# Side-chain swaps in a minibinder against a Bacillota protein

The target was the large polyvalent protein associated domain-containing protein from Bacillota, possibly a single domain of it.

Target sequence: MKVRYVGTTFGFGIDGLTNHKIYNCIAIESPFLRVIDDSGEDYLYSAINPGEFEGESEGHWEIINDNKNRDLFKLMNTNKK

Starting binder sequence: MREVVEEIVSLIYQISPWKGRDAEEYLFAKLRGGEASRRFLAYFIPFALMRFRDKMSPDVKRRLEELLRRVQ

Computed backbone of the complex, before any changes:
Amino acid sequence: MKVRYVGTTFGFGIDGLTNHKIYNCIAIESPFLRVIDDSGEDYLYSAINPGEFEGESEGHWEIINDNKNRDLFKLMNTNKK
Amino acid sequence: MREVVEEIVSLIYQISPWKGRDAEEYLFAKLRGGEASRRFLAYFIPFALMRFRDKMSPDVKRRLEELLRRVQ
């Protein structure tokens, strides 16, 4: 699965996400995505509000490639609230 | 709070040098701005425990939890 991060580059402090960059999502651990971030290591990021810290984020994921069951789509629509 | 910040940065470097460099820049900027209060660190440490929850050795986790107790 592949996702694009849209939001503030380096979410704040310990995040490793760059605006518009495409990342490999290697697992879903609801409500999180396991993403190989800018560090080259895998970390858990919110499926709804990646890069949020101190209330600063309007970050989100764009789905580039989902799996056969559309699990990224299902997760992101389930957690809209 | 300088000593707490220095230990947090050291622990994050043990988890990931990439994340350690990022955290160092961020947290020392907070110190220089007078914003590394007990309240801020009581918010930051649980966030780091969540972000790194499956990357920490038992010792690193224990030390972060001890630091959290110090600032609460």

All structures and outcomes here were computed rather than measured, so every effect on binding is a prediction.

## Trial 1: D22N

D22N was likely an improvement on the starting binder, and the variant became the parent sequence. In the binder's second helix, the aspartate had grazed target G13 and D15, while the asparagine grazed target F10 and G13. Removing a negative charge near target D15 may have eased repulsion. Elsewhere, binder F44 gained packing against target F12, although binder F40 and Y43 lost theirs against target F53.

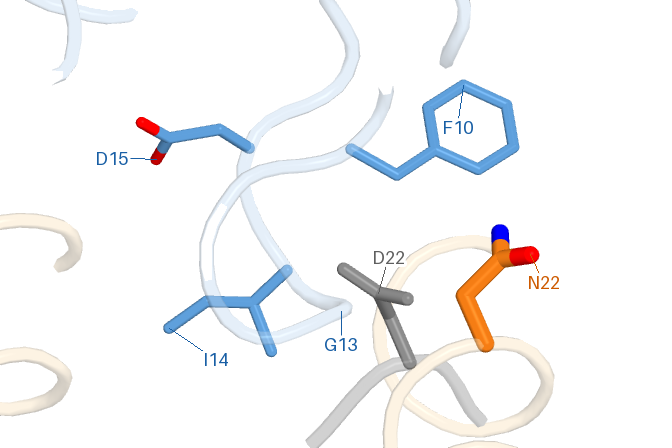
D22N, with the old side chain in gray, the new one in orange, and target F10, G13, I14 and D15 in blue. The close-ups each come from a single predicted structure, whose polar contacts are dashed; the discussion ignores those that don't recur across predictions.

## Trial 2: R51Q

In simulations of the complex, the R51Q variant was predicted to bind less favorably than the parent sequence and was set aside. The arginine, in the binder's third helix, had formed a salt bridge with target D15 and a hydrogen bond to the backbone of target L44. Glutamine instead lay against target I14 and hydrogen-bonded to target D15 and Y45. In this background, the neutral contacts apparently did not repay what was lost.

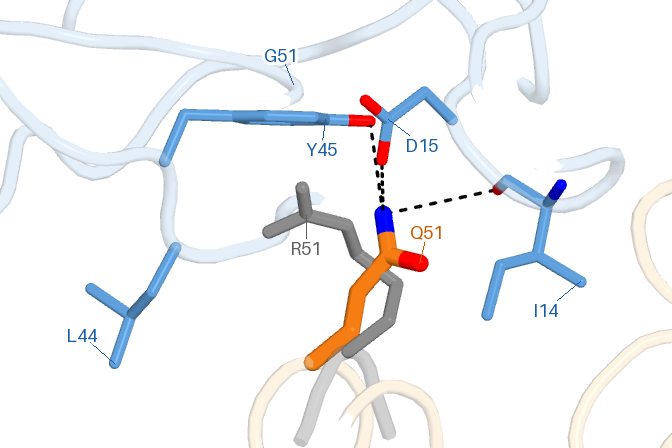
R51Q beside target I14, D15, L44 and Y45.

## Trial 3: P46R, M50V and R51Q

With P46R, M50V and R51Q together, the complex was predicted to form more readily, and all three third-helix swaps were carried forward. Binder P46 and M50 had only brushed target F53. R46 found no lasting partner, but V50 settled against target F32. Binder Q51 gave up the salt bridge, yet hydrogen-bonded to target D15, packed against target I14 and Y43, and paired its backbone with that of target L44.

Replacing a proline may have steadied the helix, although neither P46R nor M50V was tested alone. A swap that was unfavorable by itself could evidently belong to a favorable combination.

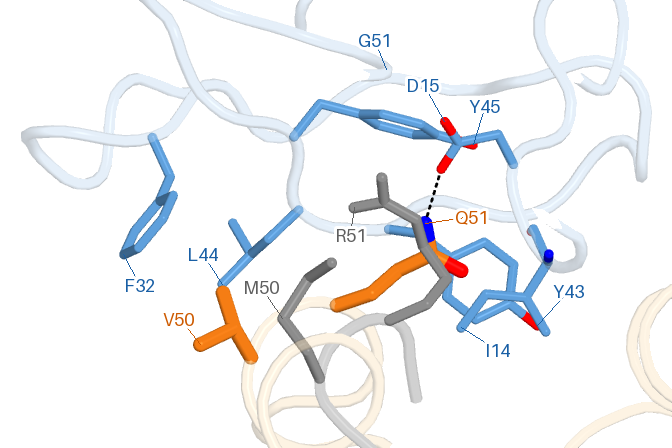
R51Q and M50V with target I14, D15, F32, Y43 and L44.

## Trial 4: Y43K

Y43K in the binder's third helix was likely a setback and was dropped. Lysine rested against target F53 and E54 just as tyrosine had, so the local partners did not explain the result. An aromatic ring may suit that surface better than a flexible, charged chain. Farther away, binder Q51 lost its packing against target I14.

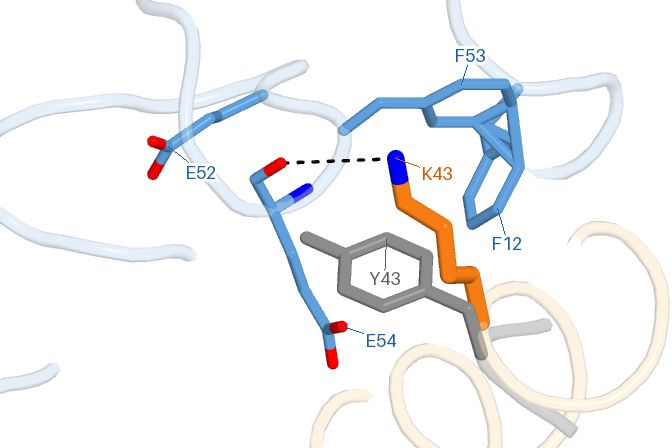
Binder Y43K near target F12, E52, F53 and E54.

## Trial 5: W18V, F47N and K55Y

The variant carrying W18V, F47N and K55Y was computed to bind far less favorably than the parent sequence, which was retained. Binder W18 had covered target F10, G16, D38 and S39, binder F47 had lain against target I14 and D15, and binder K55 had formed a salt bridge with target D42. The variant could not be placed reliably on the target, so its contacts were unknown and no single swap could be blamed.

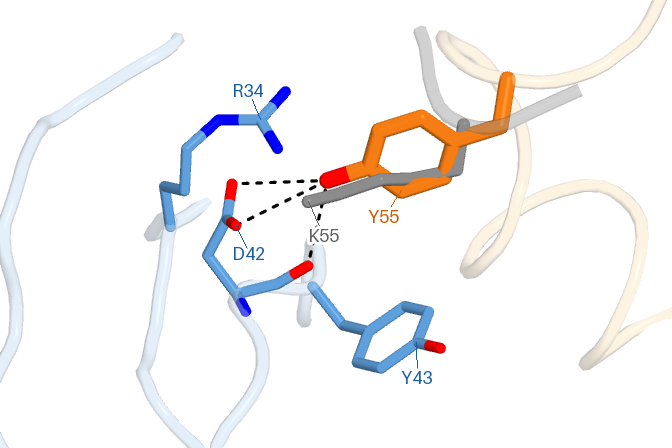
K55Y with target R34, D42 and Y43.

## Trial 6: F52Q

After F52Q, the complex was expected to form less readily, so phenylalanine stayed. From the end of the binder's third helix, its ring had reached both I14 and Y43 of the target. Glutamine kept only the contact with target Y43, suggesting that a polar amide was a poor cover for this hydrophobic patch.

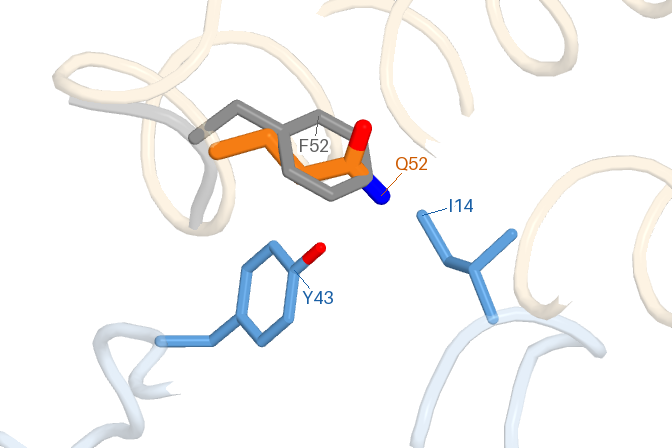
F52Q beside target I14 and Y43.

## Trial 7: R53I

R53I was a probable step backward and was not kept. In the loop after the binder's third helix, arginine had formed a salt bridge with target E29, leaned on target L44 and made a backbone hydrogen bond to target R34, despite their like charges. Isoleucine merely skimmed target L44. The short, branched side chain presumably lacked the reach and polarity useful here.

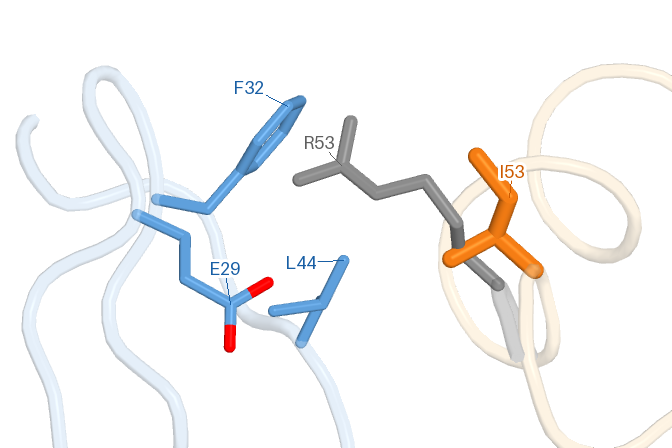
R53I near target E29, F32 and L44.

## Trial 8: S16R, K19Y and N22Y

With S16R, K19Y and N22Y, the variant was predicted to bind far less favorably than the parent sequence, and the swaps were discarded. Binder S16 and N22 had made only glancing contacts. Binder K19, in the second helix, had formed a salt bridge with target D37 and hydrogen bonds to target Y45 and the backbone of target I14. Losing that network was a plausible cause, but K19Y was never isolated and the variant had no dependable modeled position.

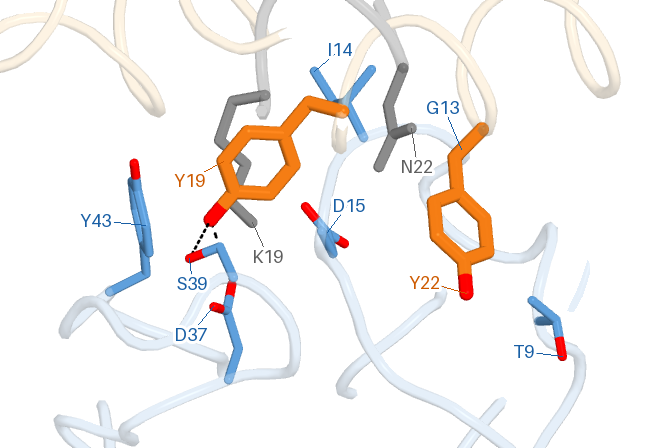
K19Y and N22Y with target G13, I14, D15, D37 and Y43.

## Trial 9: D54G

With D54G, the complex was predicted to form more readily, and the swap joined the parent sequence. The aspartate in this binder loop had formed a salt bridge with target R34 but also sat close to the negative charge of target E29. Glycine made no persistent contact, while binder Q51 gained packing against target Y45. Relief of repulsion, or greater freedom in the loop, may have outweighed the lost ion pair.

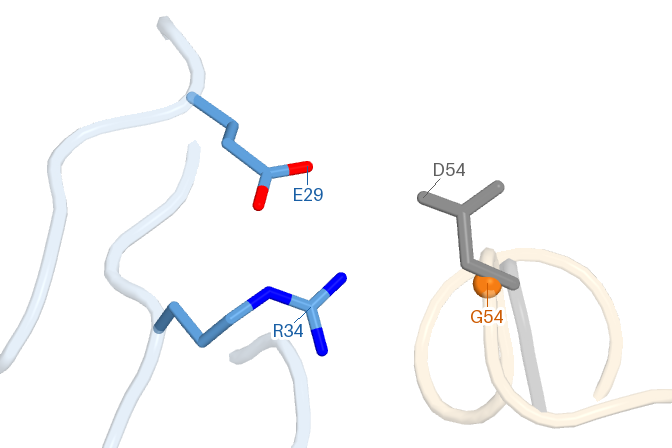
D54G with target E29 and R34.

## Trial 10: K55A

K55A was likely a large setback, and lysine was retained. From the same binder loop, it had held target D42 through both a salt bridge and a hydrogen bond to the backbone. Alanine preserved only the packing against target Y43. Contacts also shifted at a distance, with binder W18 leaving target F10 and binder K19 losing its bond to target Y45. The lysine therefore seemed to help position the wider interface.

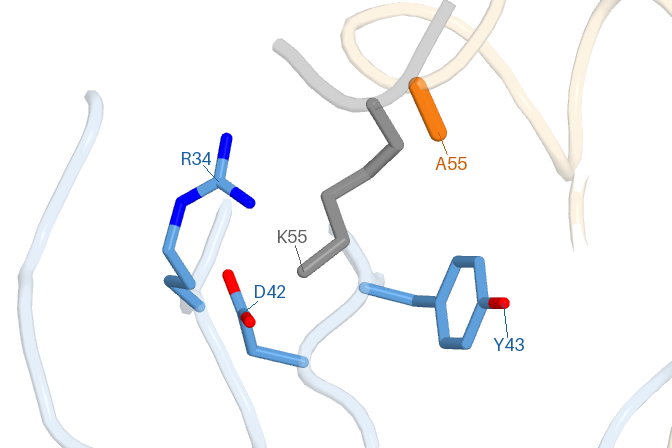
K55A beside target R34, D42 and Y43.

## Trial 11: W18Q

In simulations, the W18Q variant was predicted to bind less favorably than the parent sequence and went no further. The tryptophan in the binder's second helix had spread across target F10, G16, D38 and S39, whereas glutamine reached only S39. The broad indole ring appeared better able to span these target loops.

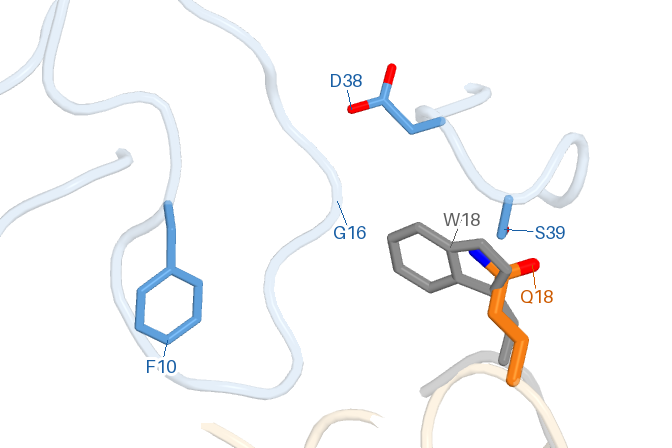
W18Q with target F10, G16, D38 and S39.

## Trial 12: W18Y, F44I and R53L

After W18Y, F44I and R53L, the complex was expected to form far less readily, and the parent sequence stood. Along with the broad ring of binder W18, the swaps replaced binder F44, which had rested on target F12 and I14, and binder R53, which had met target R34 and L44. No trustworthy arrangement emerged, leaving the cause unresolved. Hydrophobic character alone was apparently not enough across these positions.

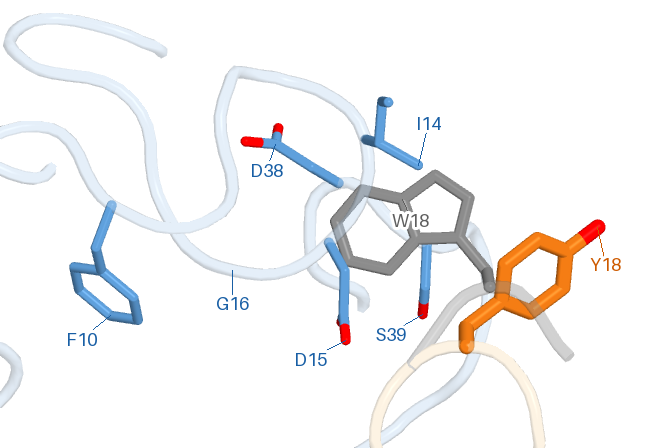
W18Y near target F10, G16, D38 and S39.

## Trial 13: A23L

A23L was probably a change for the worse and was rejected. The alanine in the binder's second helix had lightly touched target G13 and I14, but the larger leucine held no stable contact. Binder W18, F47 and Q51 lost packing against target F10, D15 and Y45, respectively. The added bulk may have disturbed how the helices sat.

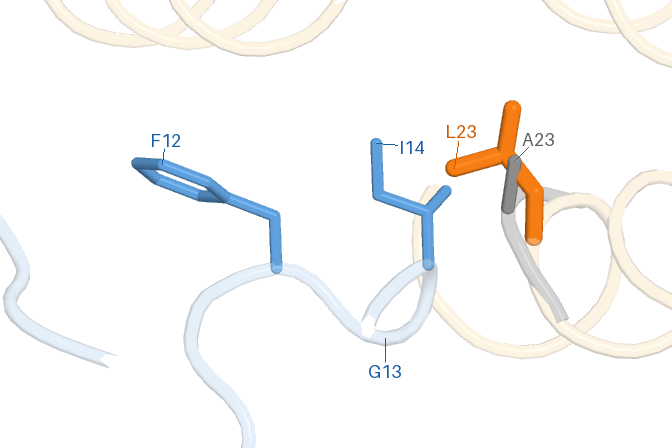
A23L beside target F12, G13 and I14.

## Trial 14: V50W

The V50W variant was computed to bind less favorably than the parent sequence, so valine remained. In the binder's third helix, tryptophan kept valine's contact with target F32 and added target F53. However, binder W18, K19 and Y26 lost contacts with target F10, Y45 and G13, respectively, though some new ones formed. The large ring seemed to gain local packing by shifting the binder.

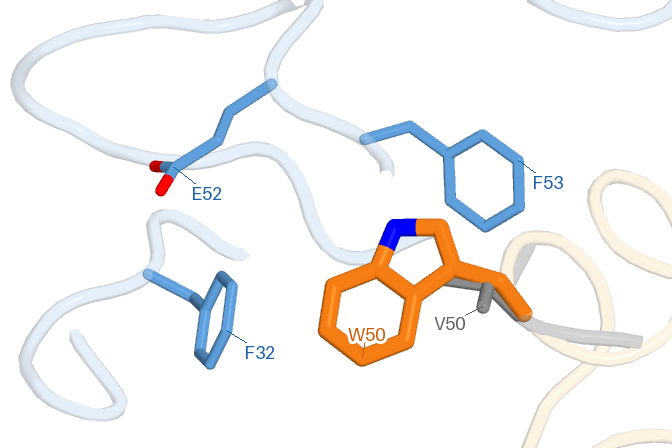
V50W with target F32, E52 and F53, the old binder superimposed on the new pose.

## Trial 15: F44Q

F44Q was likely a setback and was not adopted. The phenylalanine in the binder's third helix had packed against target F12 and I14, whereas glutamine only grazed target I14 and F53. Binder F47 also lost target F12, and binder Q51 lost its hydrogen bond to target D15. The ring probably both covered nonpolar surface and supported its neighbors along the helix.

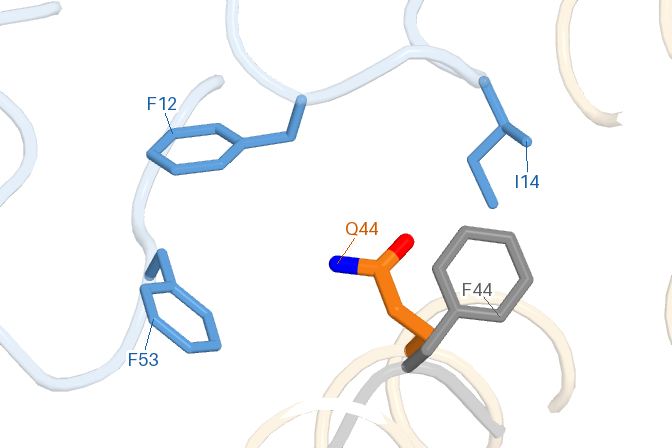
F44Q near target F12, I14 and F53.

## Trial 16: F44R, F47Y and R53Q

With F44R, F47Y and R53Q, the complex was predicted to form less readily, leaving the parent sequence unchanged. Binder R44 lost phenylalanine's packing against target F12 and I14. Binder Y47 gained a hydrogen bond to target D15 but likewise lost those hydrophobic partners, while binder Q53 preserved arginine's contacts with target R34 and L44. Poorer hydrophobic packing was a reasonable explanation, although this trial could not apportion the effect.

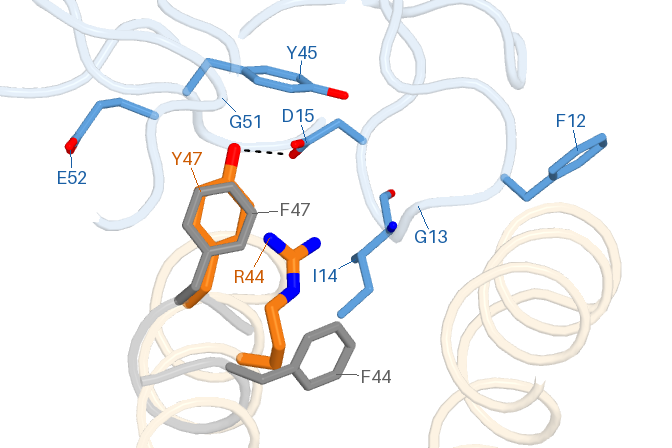
F47Y and F44R with target F12, I14, D15 and G51.

## Trial 17: F47Y

F47Y alone was likely an improvement and was kept. In the binder's third helix, tyrosine retained phenylalanine's packing against target F12, I14 and D15, and added hydrogen bonds to target D15 and the backbone of target G51. Binder Y43 also gained a bond to the backbone of target E52. The hydroxyl apparently satisfied polar groups without sacrificing the ring's fit. By inference, the loss in trial 16 arose from F44R, R53Q or their interplay with F47Y.

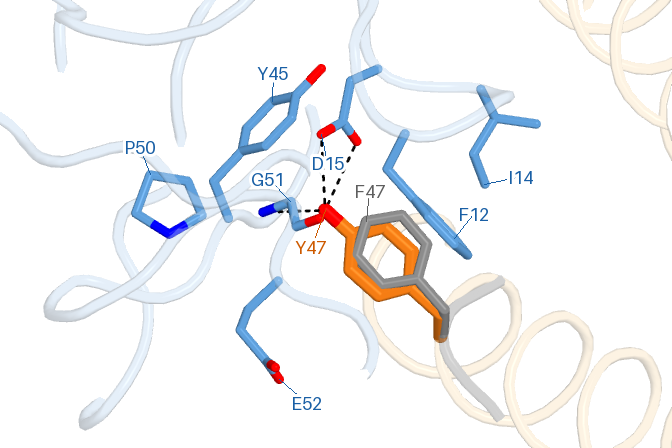
F47Y beside target F12, I14, D15, G51 and E52.

## The final design and the target's preferences

The best design carried D22N, P46R, F47Y, M50V, R51Q and D54G. It was predicted to bind far more favorably than the starting binder, with a confidently modeled interface.

Final binder sequence: MREVVEEIVSLIYQISPWKGRNAEEYLFAKLRGGEASRRFLAYFIRYALVQFRGKMSPDVKRRLEELLRRVQ

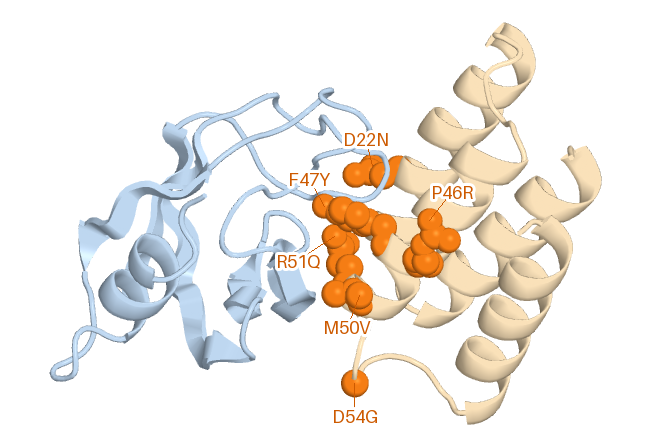
The whole final complex, with the target in pale blue, the binder in pale orange and side chains that differ from the start as orange spheres.

The predictions favored aromatic cover over the target's hydrophobic loop residues. Binder F44, Y47 and F52 gathered around target I14, binder Y43 met target F12 and F53, and binder W18 stretched from target F10 to S39. At binder position 47, a ring with a hydroxyl was preferred to a plain one.

They also favored lysines facing the target's aspartates. Binder K55 against target D42 had the clearest support, while binder K19 against target D37 was implicated by its contacts and a combined swap. Arginine was preferred to isoleucine at binder position 53, and neutral residues to aspartate at positions 22 and 54, both near target acids. Binder Q51 was favored only in company with R46 and V50.

The changes to avoid, on these predictions, were shortening binder K55 to alanine, trading interface aromatics for flexible polar chains, and adding bulk at binder positions 23 and 50.